Scientist: The target is a universal stress protein from Micrococcales, and the binder is a nanobody.

The target sequence is: MTILVAYSHTDEGAAALAHAARLSAKDAQDLVVFDLDASSTADDGSIAPGHLPEGSVADGHSVSWRGPDHQSQDAAGDLLDVAEQIGAEAIVVGVRRRSRVGKLILGSMALKIIIDANVPVIAVKAEQHER

The starting nanobody is: QVQLVETGGGSVQAGDSLTLSCAASERIPNPLILGWYRQVPGKEREPVAALIVVGGLTNYADSVEGRFTISRDNAKNTMYLRMSSLKPEDTAVYYCAAETQGGGSGPKYYWGQGTQVTVSS

The two are predicted to dock like this:
């Protein structure tokens, strides 16, 4: 069983990755992390650590890294192609609320994934402050 | 402000083992990905190992798979890279890094200053 997560270097992307990783670890499900924005710099100018290493196997399941094709203009489309190639059974995406009671904010890529996916899409909310 | 400091580097012989430590000055808030990277002079920094904190999921570069192990000790705010069966091509400056969940402010990245590992044949 393979879970595909739409990862980005945003609060909602991080929430999606954390949730997908939790599912993968709990149920020994293969995880594919698709980095929608393969290159990023933080708002404070610091440089993201870069890509996760490719190809390793955790106990009982695999964790691997994918990204859009070089010079791609449609990262969401590339993600959906990967979902078909790997036989993903679910796609995890991040969303955020404007406030605790406000409307959800869907990025253009998340919306395209929800509309065009042929498998269940799990929307994970980024607004999860406990402290 | 969280600061990361690497220790444990040094000079060893091919086939030896070495463990690097990366101590955080205080608890890293909402850690998402912890990692080790390395850089040979004149080349780009490359990923070596990563730990997705939720679930304890690890990834390794093919060149170190089976020889290196990333781990952490939450009580000590410290992560480790255990390196075994070292080869001359493992010679590099090793950096630890952390990416946090943003909690409304976007993600934040922390880097150590690096520690030299030299492996002689």

Where does it sit?

Colleague: Across the target helix carrying D11, A14, L17, A18 and A21, the loop around P49 and P53, and strand residues such as Y7 and V63. Numbering is sequential along each chain, with no antibody scheme. All structures and binding changes here are computed predictions, not measurements.

Scientist: Each round is compared with the parent, the best design so far. What does A50→M in the binder's CDR2 do?

Colleague: Predicted binding is about unchanged, so alanine stays. Alanine rests against target P53, whereas methionine reaches target H51, L52 and W65. Binder Y37 gains a hydrogen bond to the target backbone, but binder P47 and N59 lose their hold on P53. The gains and losses may cancel.

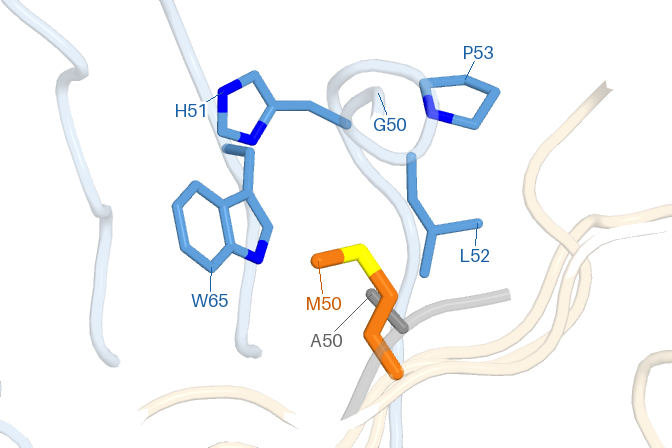
A50→M, with the old side chain in gray, the new one in orange, and target H51, L52, P53 and W65 in blue. Throughout, dashed lines are the polar contacts of just the one model drawn; some don't hold up in repeat predictions, and the text doesn't count them.

Scientist: And P107→Q, in CDR3?

Colleague: It performs on a par with the parent in silico and is not kept. Proline lies against target H9 and T10, while glutamine meets target D44 and S46, apparently an even trade.

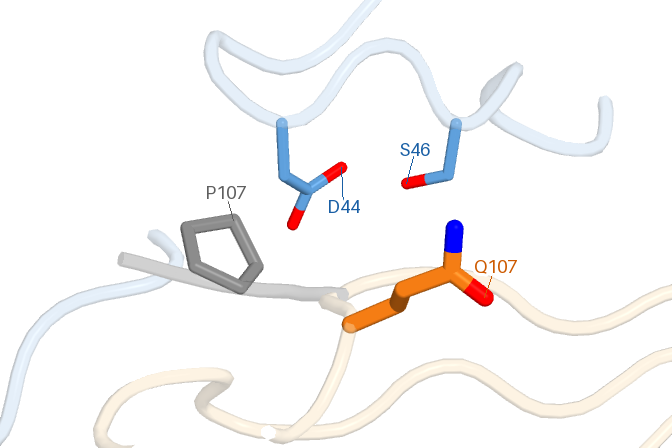
P107→Q near target D44 and S46, with the old binder laid onto the new pose.

Scientist: What about I52→Q/G104→D, in CDR2 and CDR3?

Colleague: That pair is expected to reduce affinity sharply, and the variant cannot be placed reliably. In the parent, I52 covers target L17, and the G104 backbone hydrogen-bonds to target D11. A polar amide may suit the hydrophobic patch poorly, and aspartate may repel D11, but the effects can't be separated.

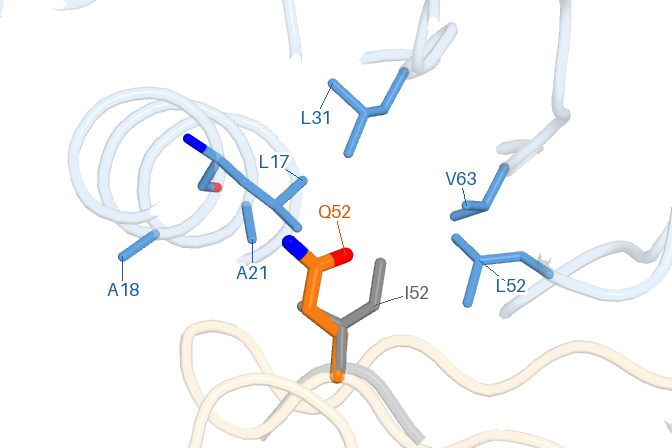
I52→Q laid onto the parent's pose, among target L17, A21, L52 and V63.

Scientist: How does Y109→I in CDR3 fare?

Colleague: It is a poorer predicted binder. Tyrosine hydrogen-bonds to target H9 and spreads over A42, S46, I47, A48 and P49. Isoleucine retains only P49, probably because it lacks both the ring's reach and the hydroxyl.

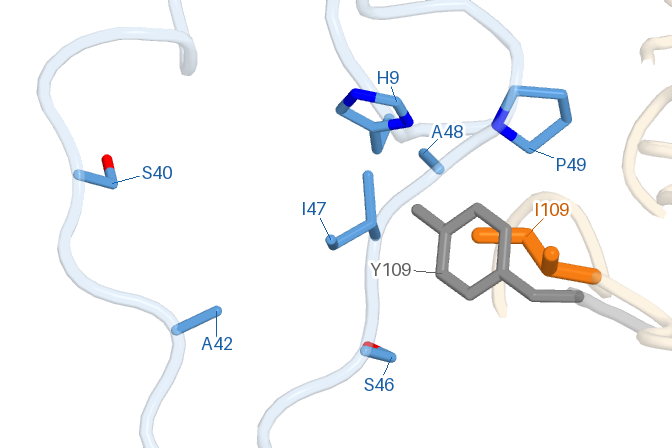
Y109→I beside target H9, A42 and S46 through P49.

Scientist: Next is V54→P/E99→F, in CDR2 and CDR3.

Colleague: This outperforms the starting design in silico and becomes the parent. Proline keeps valine's contacts with target A18 and R22, though not A21. Glutamate hydrogen-bonds to target Y7 and H9, and phenylalanine packs against those rings instead, which may avoid the cost of burying a charge. Binder N59 also gains a hydrogen bond to the backbone of target P53. The credit belongs to the pair.

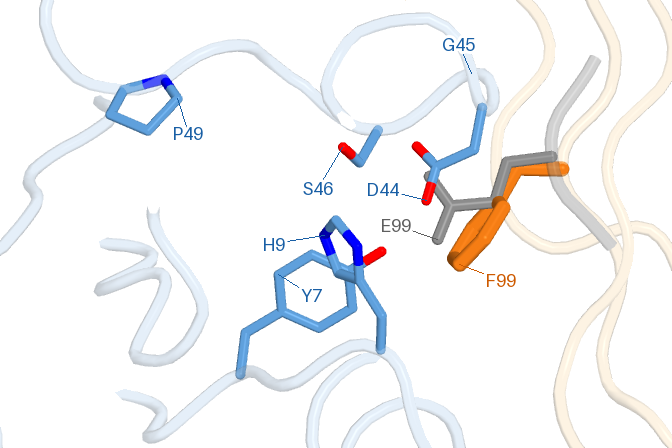
E99→F with target Y7, H9 and P49.

Scientist: What happens with G103→L in CDR3?

Colleague: It is expected to enhance affinity and is carried forward. Glycine only grazes target D11, while leucine reaches E127 and H129 near the target's C-terminus. The backbone of binder S105 also regains a hydrogen bond to D11. The side chain seems to widen the interface without disturbing the loop's grip.

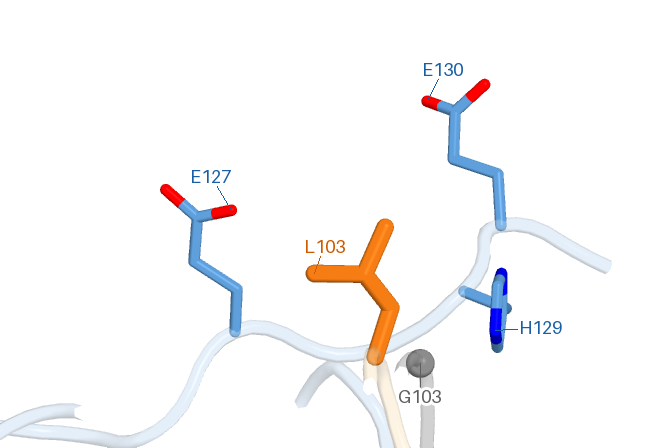
G103→L with target E127, H129 and E130.

Scientist: And G106→N, in the same loop?

Colleague: It underperforms badly in silico. The glycine backbone hydrogen-bonds to target D11, but asparagine finds no lasting partner, and binder R45 loses target I47. The loop may need a backbone shape here that glycine adopts more easily.

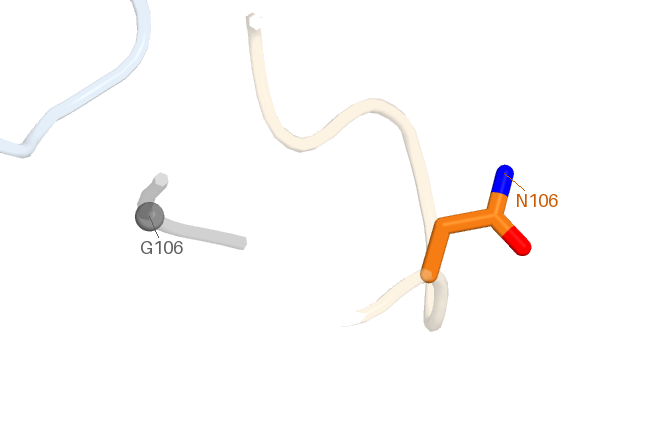
G106→N, with the old binder laid onto the new pose and no target residue near enough to draw.

Scientist: What comes of I52→T/Y109→K?

Colleague: A far poorer predicted binder, with no dependable binding arrangement. The parent's I52 sits against target L17 and L52, and its Y109 against target A48 and P49. Both patches are nonpolar, so a small polar residue and a charged one plausibly fit poorly. Either mutation could be responsible.

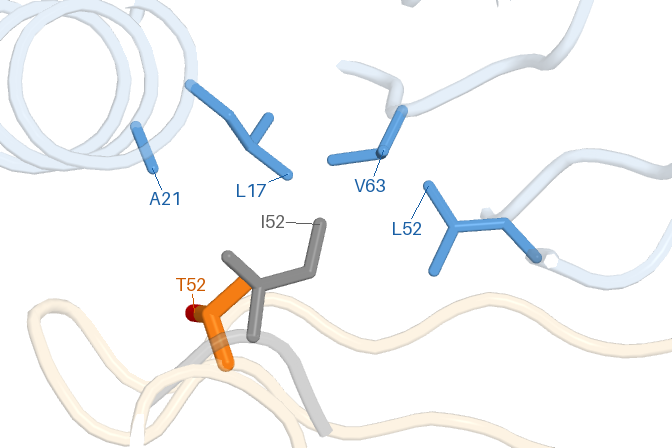
I52→T laid onto the parent's pose, with target L17, A21, L52 and V63.

Scientist: How about G55→V/F99→Y, in CDR2 and CDR3?

Colleague: Together they are expected to reduce affinity greatly, and the nanobody's placement becomes uncertain. Binder G55 skims target A21, R22 and A25, so valine may crowd the helix. Binder F99 nestles among target Y7, H9, P49 and G50, where an added hydroxyl might lack room or a partner. Neither idea is tested alone.

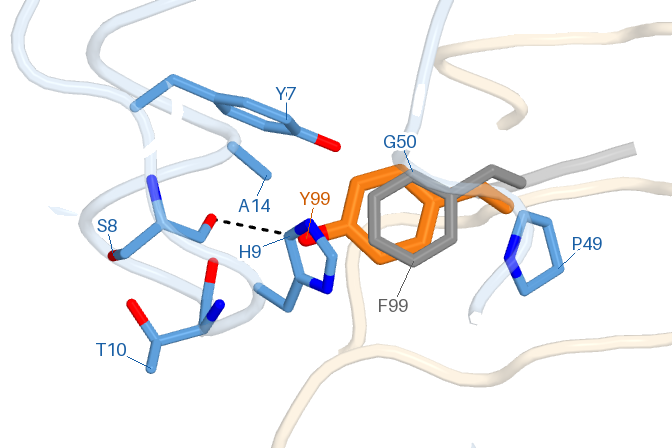
F99→Y among target Y7, H9, P49 and G50.

Scientist: And G55→D/Y110→K, in those same loops?

Colleague: This also underperforms heavily in silico, leaving no trustworthy complex to inspect. In the parent, G55 lies lightly against the target helix and Y110 just brushes target P49. Such faint contacts explain little, though the new charges or altered loop shapes could matter.

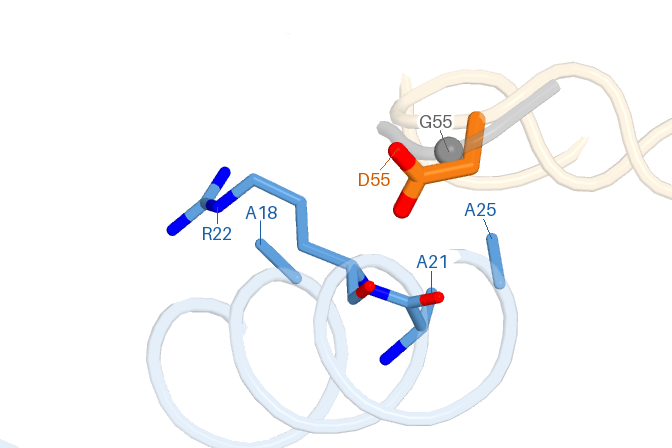
G55→D beside target A18, A21, R22 and A25.

Scientist: Back at binder position 50, what does A50→V do?

Colleague: It gives a poorer predicted binder. Valine keeps target P53 and adds L52, but binder R45 loses target I47, and binder Y109 and W111 lose target A48. Since the larger methionine is tolerated in the starting design, size alone is an unlikely cause. Branching close to the backbone may nudge the target loop.

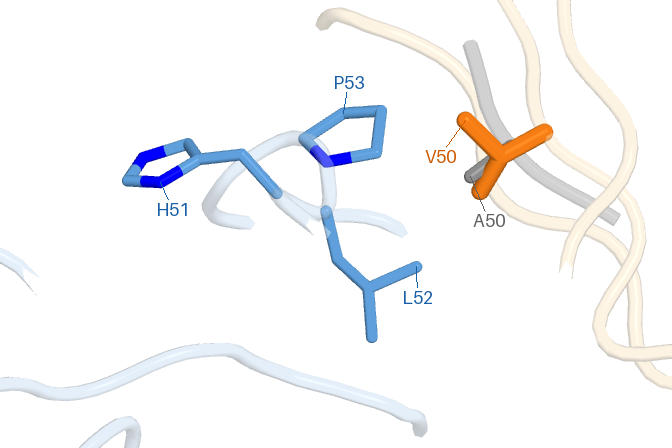
A50→V with target H51, L52 and P53.

Scientist: What about G104→T in CDR3?

Colleague: That is expected to reduce affinity. Glycine's backbone hydrogen bond to target D11 disappears, as do those from binder S105 and G106, and threonine makes no stable contact. Binder L103 also leaves target H129. A new salt bridge from binder K108 to D11 doesn't compensate, which suggests that this glycine shapes the whole turn.

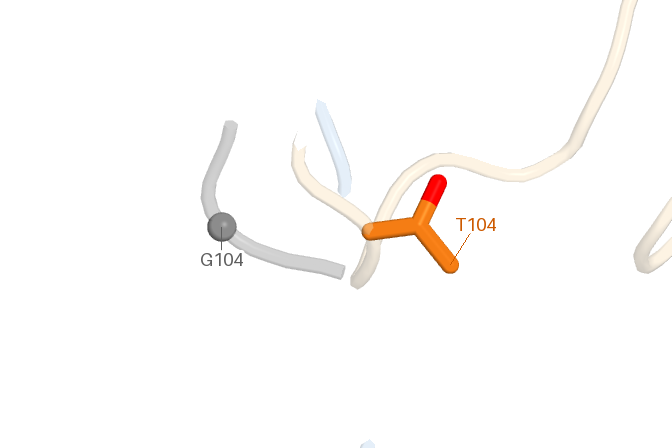
G104→T, with the old binder laid onto the new pose and no target residue within drawing range.

Scientist: And N59→I, in CDR2?

Colleague: It is a better predicted binder and becomes the parent. Asparagine touches target P53 and V63. Isoleucine keeps both and extends to target G55, S64 and W65. A hydrocarbon side chain probably suits this largely nonpolar surface better than an amide does.

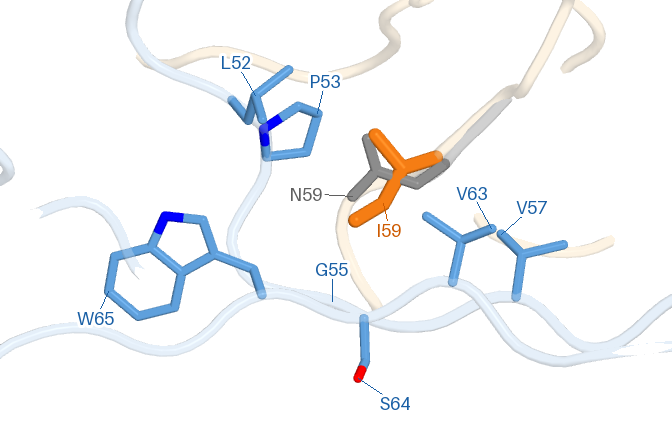
N59→I with target P53, G55, V63, S64 and W65.

Scientist: What follows from P54→V/F99→R?

Colleague: It underperforms the parent by a wide margin in silico. Valine meets target A18 and R22, as proline does. Arginine keeps target P49 and hydrogen-bonds to the T10 backbone, but gives up phenylalanine's packing with Y7, H9 and G50. Binder P47, I52 and S105 lose contacts too. The missing aromatic ring is the likelier cause, though the paired change leaves that unproven.

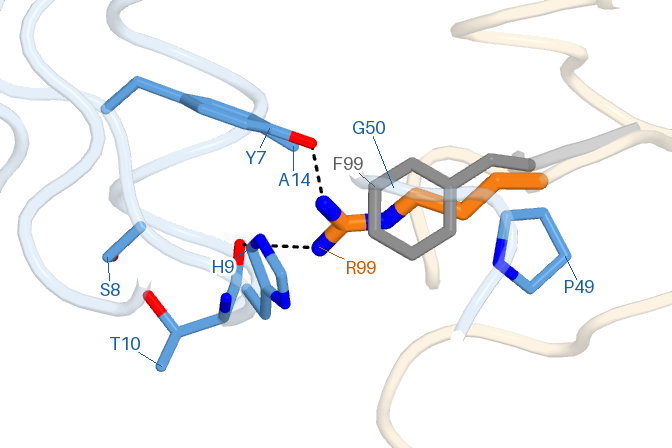
F99→R with target Y7, H9, T10, P49 and G50.

Scientist: How does Q101→E in CDR3 compare?

Colleague: Expected affinity is about the same, and glutamine stays. Both side chains only skirt target A14, A15 and A18, so the charge probably remains exposed to water.

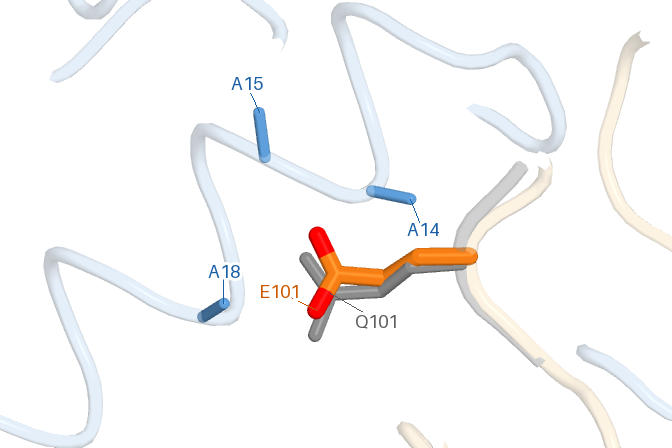
Q101→E near target A14, A15 and A18.

Scientist: And its neighbour, G102→D?

Colleague: That is a much poorer predicted binder. Glycine's backbone hydrogen-bonds to target D11, which aspartate hardly reaches. Binder G104 and S105 lose their bonds to D11 as well, and binder Y37 loses its bond to the backbone of target G50. Repulsion between the carboxylates, lost flexibility or both could unsettle the loop.

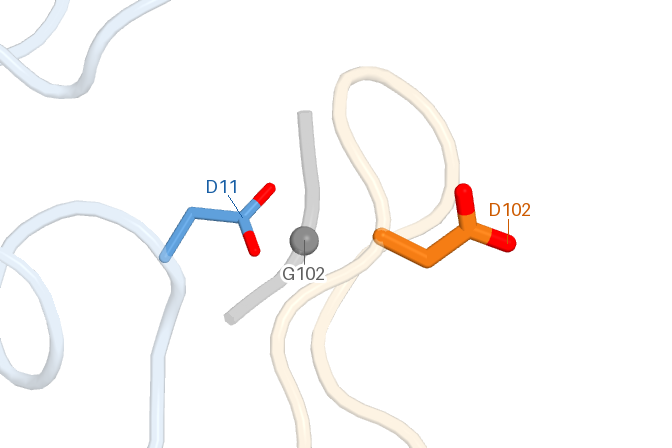
G102→D with target D11.

Scientist: What does Y110→L do, at the base of CDR3?

Colleague: It is expected to reduce affinity markedly. Tyrosine and leucine both make only glancing contact with target P49, so the contacts don't explain it. The tyrosine might support the nanobody's own loop structure.

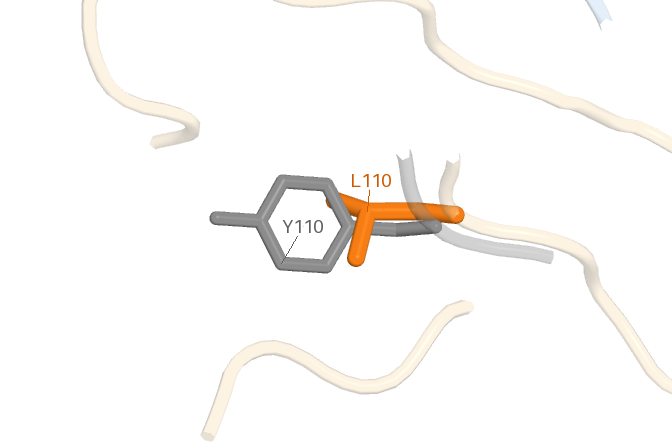
Y110→L, with no target residue close enough to show.

Scientist: Which design comes out best overall?

Colleague: The one carrying V54→P/N59→I/E99→F/G103→L. It is a far better predicted binder than the start, with a confidently modelled interface.

Its sequence is: QVQLVETGGGSVQAGDSLTLSCAASERIPNPLILGWYRQVPGKEREPVAALIVPGGLTIYADSVEGRFTISRDNAKNTMYLRMSSLKPEDTAVYYCAAFTQGLGSGPKYYWGQGTQVTVSS

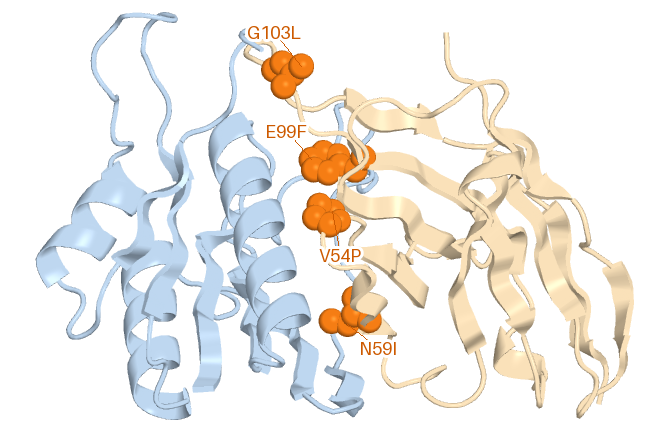
The whole final complex, with the target in pale blue, the binder in pale orange and the side chains that differ from the start as orange spheres.

Scientist: So what does this target want from a binder?

Colleague: The predictions favor nonpolar packing around a polar anchor. The anchor is target D11, held by the backbone of binder G102, G104, S105 and G106. For packing, they favor phenylalanine at binder 99 against target Y7 and H9, together with proline at binder 54 on the helix. They also favor aliphatic side chains at binder 59, over target P53, V63 and W65, and at binder 103, against target H129. Binder L32, I33, I52 and L57 cover the helix, while Y37, Y109 and W111 hold the target loop around P49.

They disfavor replacing binder glycines 102, 104 and 106, swapping tyrosine 109 or 110 for an aliphatic residue, and putting valine at 50. Polar residues at 52, valine or aspartate at 55, and tyrosine or arginine at 99 also look risky, although that evidence comes only from paired mutations. Methionine at 50, glutamate at 101 and glutamine at 107 are tolerated, with no predicted gain.